Biochemist: How does a small protein grip a surface where arginines and aspartates lie among greasy, aromatic side chains? That is the problem posed by this YkgJ family cysteine cluster protein from Desulfovibrionaceae.

The target is: MSLTHTGDSDICRRCSLQGPTCCRIATGQEEYCFPISQVEKERIQEHAPFTGGFVLSPNSKAFADYAARLFPGEEALVRALFPEGKEHFRLAVDSLGACRFLGPEGCEIPQEIRPYYCRLFPFWMAEGDVIFFDSPTCLARREERTLNRMLRCLDMTRAEVKDLYGRLRLVWGLPPAKGARTVKKGF

The starting minibinder, 66 residues long, is: MSKEQRVLREIKEHIKSMEDIDYDEVKRVAYESAARNGVSLPELLRSRGLHPQDLFYLIALAMAAP

Modelled complex:
């Protein structure tokens, strides 16, 4: 519903009309889906009870390696969050790899309750600095090559990225990132 | 310090000197630094279990360097 997505950028809408996107994964790549925290899952379920859209996935070696490498210098902490023999939640995908919340005009989850990883993408943080994923299949990345242009293209600010990253870390029980802003209200 | 650590530090310093991080420029500087120090960036990334062509992981690894 586009009424619940005020602030989605034009490029995200254009991406939803094409093939591979940030909300679509290649067949067999489910182990590389960023996990959703219990807090985030409950927030979405309160908004849309009975819709489902979540699955348990095992903390495989591939998943743990993927999660750890997103946090250089903190690999041991992150691996401890996802011990072997346990599971994590992720967003469910259909048989074509599309997120179950992906609708005809983009993500059906209102932006303010969307998982923090989804709100951050393609941005990330490294040692207090904003960086972005360099994916050749990302439409924004194909159109822009510098951080400021990516931020403008996706209608994001450094402050918003830092805040969302801090919130992501908090819901996973990670210590505050070096140089990150204190998490604000609306957690 | 190892030659790989020197390359990562050089990349980090170049990134920090940029007002607006330009990923094509980072890639160019990274390969130049690696060549000067006798380092293969694809091998460096692969030895850490990282995809050898993903510039994001190289940047993230460099930014985490001491």
């Amino acid at each position: 519903m586009s009424l619940t997505h005020t602030g989605d950028s034009d490029i995200c809408r254009r991406c939803s009309l094409q093939g591979p996107t940030c909300c679509r994964i290649a067949t067999g790549q489910e182990e590389y889906c960023f996990p959703i925290s219990q807090v985030e899952k409950e927030r979405i379920q309160e908004h849309a009870p009975f819709t489902g859209g979540f699955v348990l996935s095992p903390n495989s070696k591939a998943f743990a390696d993927y999660a750890a490498r997103l946090f250089p210098g903190e690999e041991a902490l992150v691996r401890a969050l996802f011990p072997e023999g346990k599971e994590h939640f992720r967003l469910a995908v259909d048989s074509l790899g599309a997120c179950r919340f992906l609708g005809p005009e983009g993500c059906e989850i209102p932006q303010e309750i969307r998982p923090y990883y989804c709100r951050l993408f393609p941005f990330w943080m490294a040692e207090g600095d904003v960086i972005f994923f360099d994916s050749p299949t990302c439409l924004a990345r194909r159109e822009e090559r510098t951080l400021n242009r990516m931020l403008r293209c996706l209608d994001m600010t450094r402050a918003e990225v830092k805040d969302l990253y801090g919130r992501l870390r908090l819901v996973w029980g990670l210590p505050p990132a070096k140089g990150a802003r204190t998490v604000k209200k609306g957690f | 310090m190892s030659k790989e650590q020197r390359v990562l530090r050089e990349i980090k310093e170049h990134i920090k000197s940029m007002e607006d991080i330009d990923y094509d420029e980072v890639k160019r500087v990274a390969y130049e630094s690696a060549a000067r120090n006798g380092v293969s960036l694809p091998e460096l990334l692969r030895s850490r279990g990282l995809h050898p062509q993903d510039l994001f992981y190289l940047i993230a690894l460099a930014m985490a360097a001491p």

Structural biologist: Every structure and binding outcome here is computed, and none is measured.

Biochemist: Is the mutant with p.Leu55Lys and p.Met63Arg predicted to outperform the starting design?

Structural biologist: No, it is predicted to underperform badly. In the binder's fourth helix, Leu55 rests against target Asp134, and Met63 against target Ala126 and Asp129. Positive charges might seem to suit those aspartates, but the mutant cannot be placed reliably, so contacts cannot explain the loss.

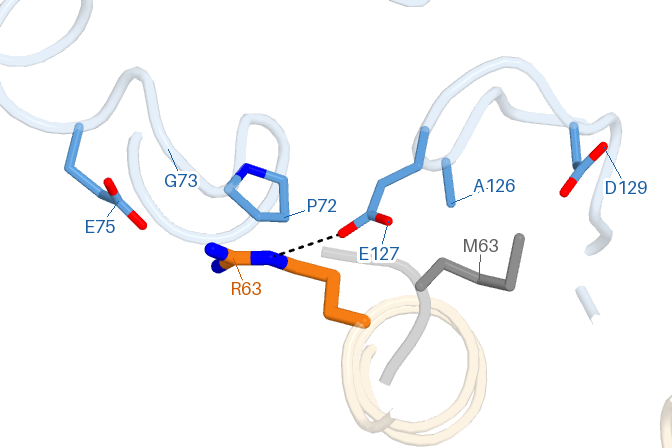
The site of p.Met63Arg, with the old side chain gray, the new one orange, and target residues including Ala126, Glu127 and Asp129 blue. These views use one predicted model apiece and draw its polar contacts as dashes; the text counts only contacts that most of the models share.

Biochemist: Tell me if p.Asp20Gly compromises predicted binding.

Structural biologist: Yes, severely. The binder's loop residue Asp20 hydrogen-bonds to target Thr146 and the backbone of Leu147 and Asn148. Glycine only grazes the target, and binder Asp22 loses its salt bridge to target Arg145. The Asp20 carboxylate probably anchors this loop.

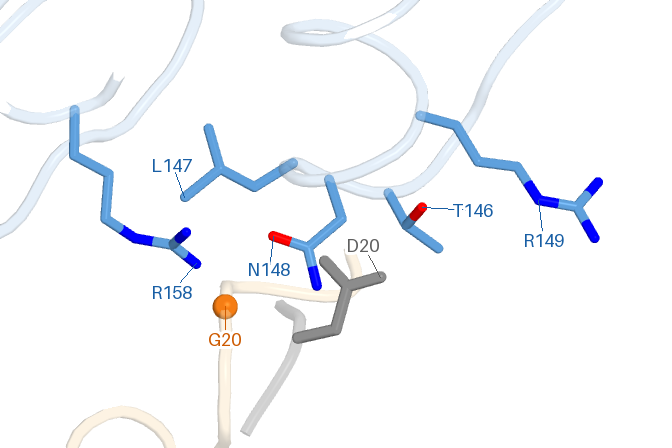
The p.Asp20Gly substitution beside target Thr146, Leu147 and Asn148.

Biochemist: So if I introduce p.Phe56Ala and p.Met63Arg, does modelled binding go down?

Structural biologist: No, it goes up, and this becomes the working design. In helix 4, Phe56 contacts target Leu70, Trp124, Ile131, Phe132 and Phe133, while alanine keeps only Ile131. Binder Arg63 forms a salt bridge with target Asp129 as binder Lys16 loses its own. Charge pairing or reduced bulk could help, but neither substitution is isolated.

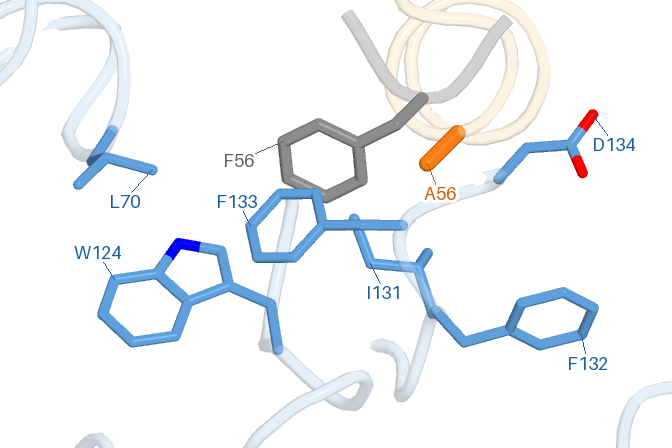
The p.Phe56Ala substitution with target Leu70, Trp124, Ile131 and Phe133.

Biochemist: Which direction does predicted binding move with p.Tyr23Phe and p.Arg63Tyr?

Structural biologist: Sharply downward. In helix 2, removing the Tyr23 hydroxyl removes a hydrogen bond to the target's Phe132 backbone. Binder Tyr63 offers target Asp129 a hydrogen bond in place of the salt bridge, and the binder shifts. Either loss could matter.

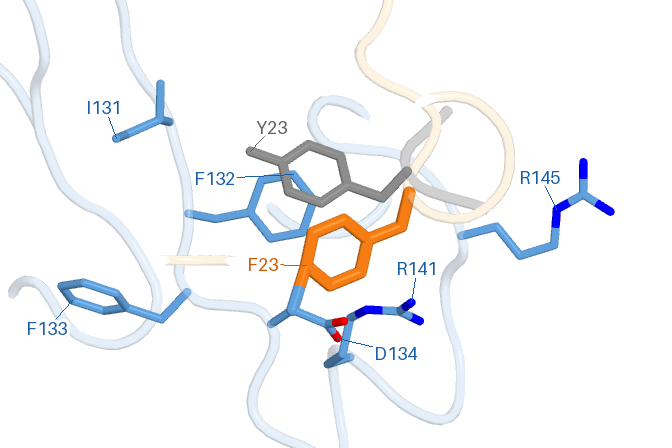
The p.Tyr23Phe substitution with target Phe132, Arg141 and Arg145.

Biochemist: Is the mutant with p.Ala56Val and p.Tyr57Asp worth synthesizing for tighter binding?

Structural biologist: No, it is expected to bind far worse. Valine adds contact with target Phe133. Its helix 4 neighbor Tyr57, however, lies against target Pro72, Ala126 and Phe133 and hydrogen-bonds to Trp124 and the Leu70 backbone, whereas aspartate makes no lasting contact. A short, charged group probably suits that largely nonpolar patch poorly, though valine may share the blame.

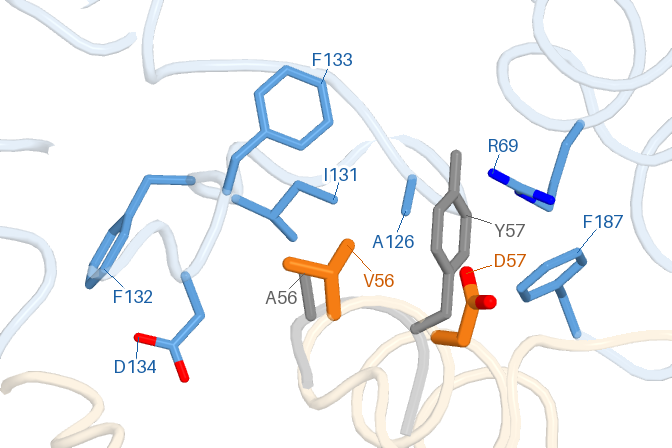
The p.Tyr57Asp and p.Ala56Val substitutions with target Ala126, Ile131 and Phe133.

Biochemist: Is it correct that p.Tyr23Gly with p.Tyr57Leu outperforms the working design?

Structural biologist: No, the pair is predicted to underperform. Gly23 keeps the backbone hydrogen bond to target Arg145 but loses target Phe132. Leu57 settles against target Arg69 and Leu70 without tyrosine's hydrogen bonds. Both rings go together, so their costs cannot be separated here.

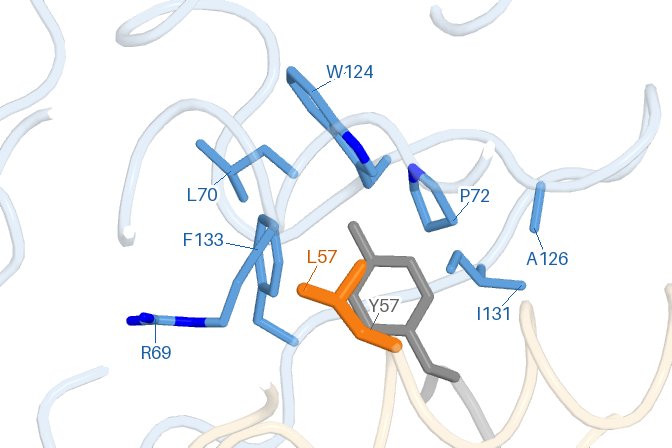
The p.Tyr57Leu substitution with target Arg69, Leu70, Pro72 and Trp124.

Biochemist: Tell me if p.Ala60Glu compromises binding.

Structural biologist: Yes, predicted binding suffers. Ala60, in helix 4, sits against target Ala126. Glutamate also reaches target Ile131 and Asp129, bringing two negative charges together, and their repulsion may outweigh the added contact.

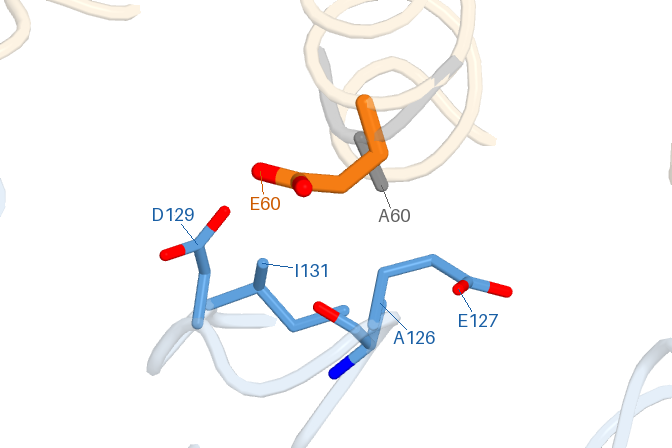
The p.Ala60Glu substitution with target Ala126, Asp129 and Ile131.

Biochemist: If I introduce p.Asp24Tyr, does computed binding go down?

Structural biologist: Yes, it drops steeply. Asp24, in helix 2, forms salt bridges with target Arg141 and Arg145. Tyrosine is bulky and neutral, and the mutant has no dependable docking arrangement, plausibly because those arginines lose a counter-charge.

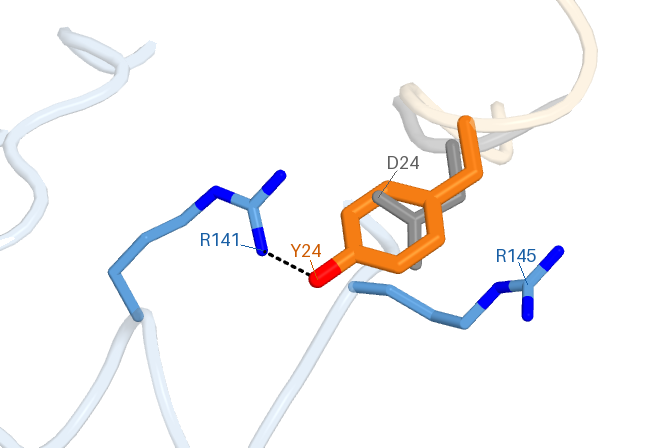
The p.Asp24Tyr substitution with target Arg141 and Arg145.

Biochemist: Which way does predicted binding move with p.Asp20Leu?

Structural biologist: Far downward. Leucine has roughly aspartate's shape, but its side chain cannot hydrogen-bond to the target's Thr146 to Asn148 stretch, and the binder's placement becomes uncertain. Together with glycine's result, this suggests that filling the space is not enough.

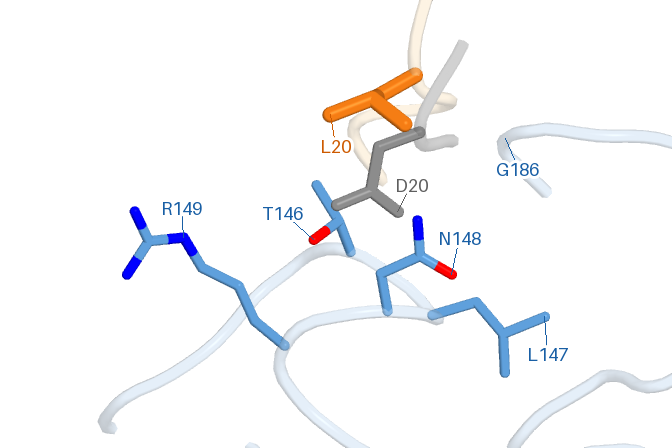
The p.Asp20Leu substitution with target Thr146, Leu147 and Asn148.

Biochemist: Is p.Ala60Phe worth making if I want tighter binding?

Structural biologist: No, it is expected to bind worse. The ring touches target Ala126 and Glu127, while binder Tyr57 and Ala64 lose their respective contacts with them. Since glutamate also does poorly here, room may be limited.

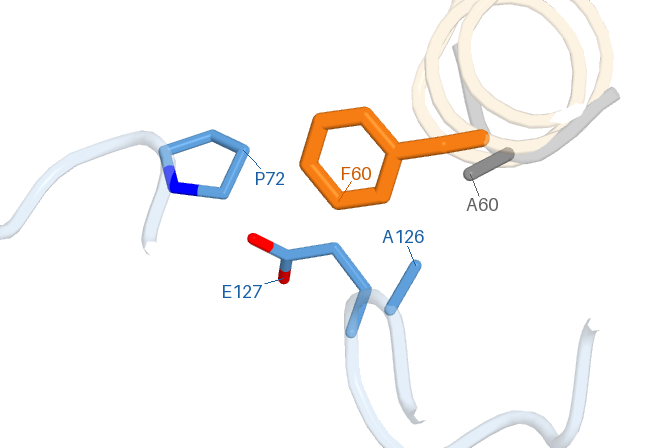
The p.Ala60Phe substitution with target Pro72, Ala126 and Glu127.

Biochemist: Is it correct to say that p.Tyr23Gly alone outperforms the working design?

Structural biologist: No, it falls far short in the predictions. The backbone bond to target Arg145 survives, but the packing and hydrogen bond with target Phe132 vanish, and binder Tyr57 and Ala60 leave target Ala126. Tyr23 seems to help seat the whole binder. The contacts do not explain why the loss is milder alongside p.Tyr57Leu.

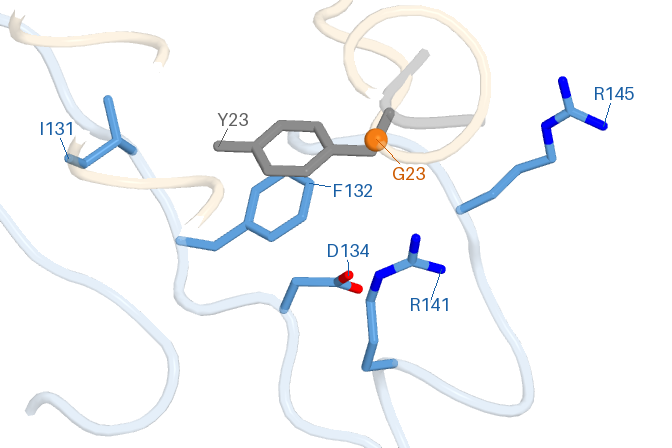
The p.Tyr23Gly substitution with target Phe132, Asp134 and Arg145.

Biochemist: Tell me if p.Leu50Ala with p.Leu55Ile compromises binding.

Structural biologist: No, predicted binding is about the same, and the working design stays. The binder's loop residue Leu50 leans on target Pro72, whereas alanine only brushes target Arg69. Ile55 picks up target Asp134, which loses its salt bridge to binder Lys27. Gains and losses may cancel.

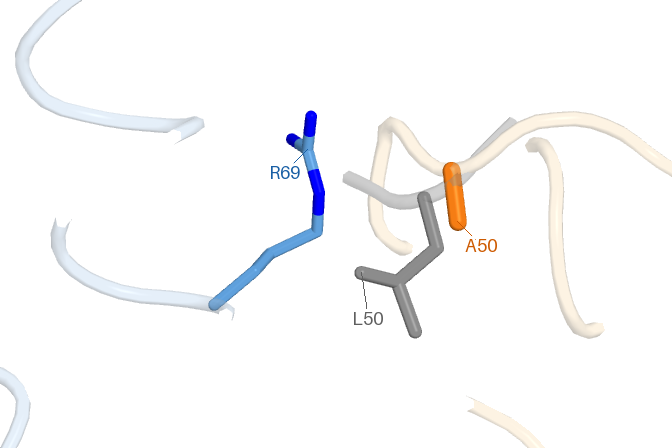
The p.Leu50Ala substitution near target Arg69, with the old binder overlaid on the new pose.

Biochemist: So if I introduce p.Asp54Trp, does modelled binding go down?

Structural biologist: No, it holds steady, and the substitution is not kept. This loop aspartate only skims target Phe133, and tryptophan finds no stable partner, so there seems little to lose or gain.

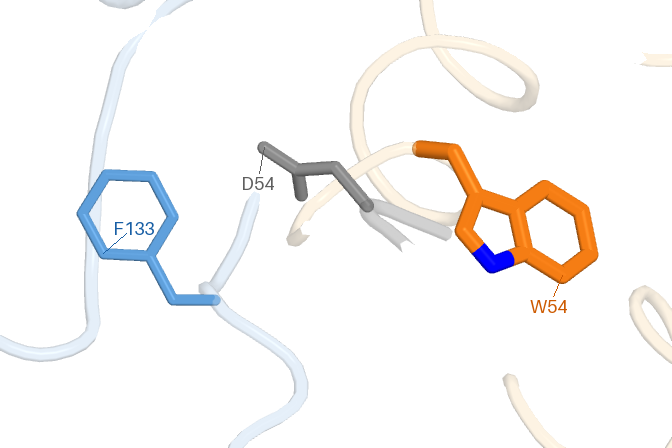
The p.Asp54Trp substitution with target Phe133.

Biochemist: Which direction does predicted binding move with p.Ala56Tyr?

Structural biologist: Upward, making this the working design. Tyrosine keeps alanine's contact with target Ile131 and adds Phe133, plausibly covering more nonpolar surface. Binder Asp54 also gains a salt bridge to target Arg69, so some benefit may be indirect.

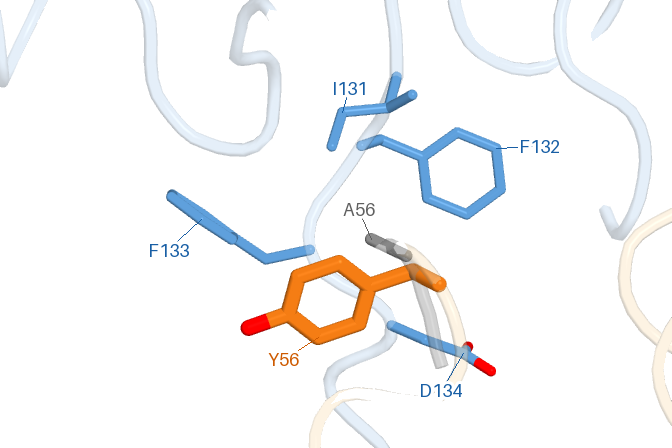
The p.Ala56Tyr substitution with target Ile131 and Phe133.

Biochemist: Is the mutant with p.Glu19Met and p.Asp24Asn worth synthesizing?

Structural biologist: No, it is expected to bind much worse. The binder's loop residue Glu19 scarcely meets target Asn148, while Asp24 pairs with target Arg141 and Arg145. No trustworthy complex emerges for the mutant. Asparagine keeps aspartate's size without its charge, which points to charge again, although p.Glu19Met could contribute.

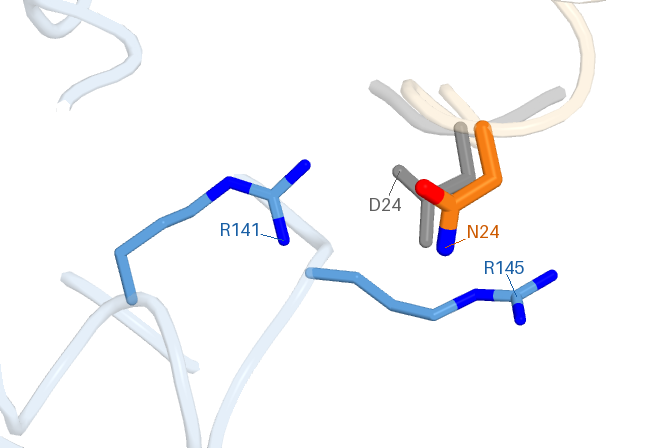
The p.Asp24Asn substitution with target Arg141 and Arg145, the mutant overlaid on the earlier design's pose.

Biochemist: Is it correct that p.Asp54Pro outperforms the working design?

Structural biologist: No, it is predicted to underperform by a wide margin. The salt bridge to target Arg69 goes, as does binder His51's hydrogen bond to that arginine, and the binder shifts. Tryptophan is tolerated here in the design lacking that bridge, so the cause could be the lost charge pair, proline's constraint on the loop, or both.

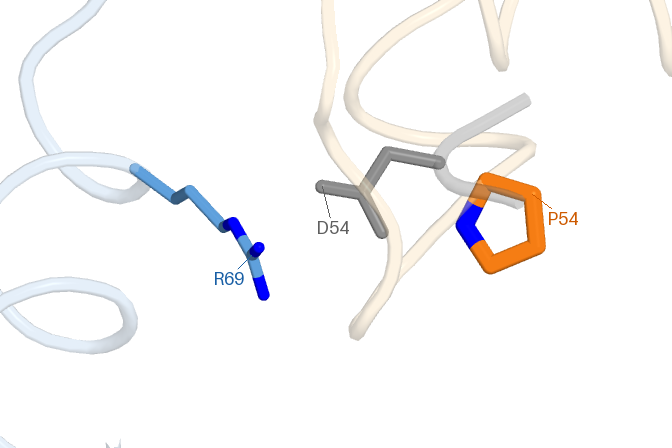
The p.Asp54Pro substitution with target Arg69.

Biochemist: Which design comes out best overall?

Structural biologist: The one carrying p.Phe56Tyr, reached through alanine, and p.Met63Arg. It is predicted to bind far better than the start, with a confidently modelled interface.

Its sequence is: MSKEQRVLREIKEHIKSMEDIDYDEVKRVAYESAARNGVSLPELLRSRGLHPQDLYYLIALARAAP

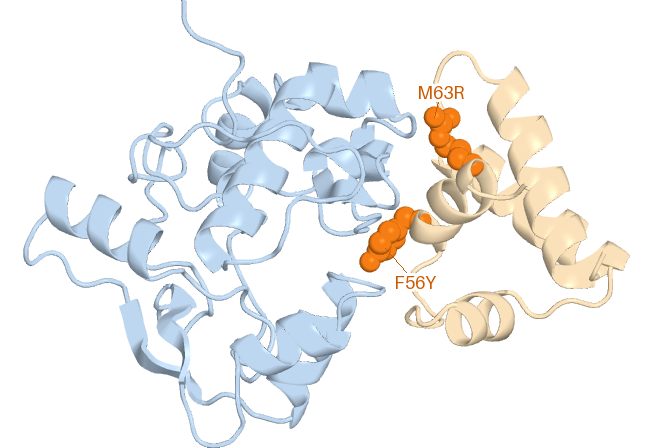
The whole final complex, with the target pale blue, the binder pale orange, and the side chains from p.Phe56Tyr and p.Met63Arg as orange spheres.

Biochemist: What does this target want from a binder?

Structural biologist: The predictions favor three anchors on the binder: aspartate at 20 to hydrogen-bond with target Thr146 through Asn148, tyrosine at 23 to engage target Phe132, and aspartate at 24 to pair with target Arg141 and Arg145.

Along helix 4, they favor tyrosine at 56 over target Ile131 and Phe133, and a small residue at 60 against target Ala126. Tyrosine at 57 near target Pro72 and arginine at 63 opposite target Asp129 also look suitable, though that evidence comes only from paired substitutions.

They argue against stripping the anchors of their charge or hydrogen bonds, adding bulk or negative charge at 60, and putting proline at 54, where aspartate can pair with target Arg69.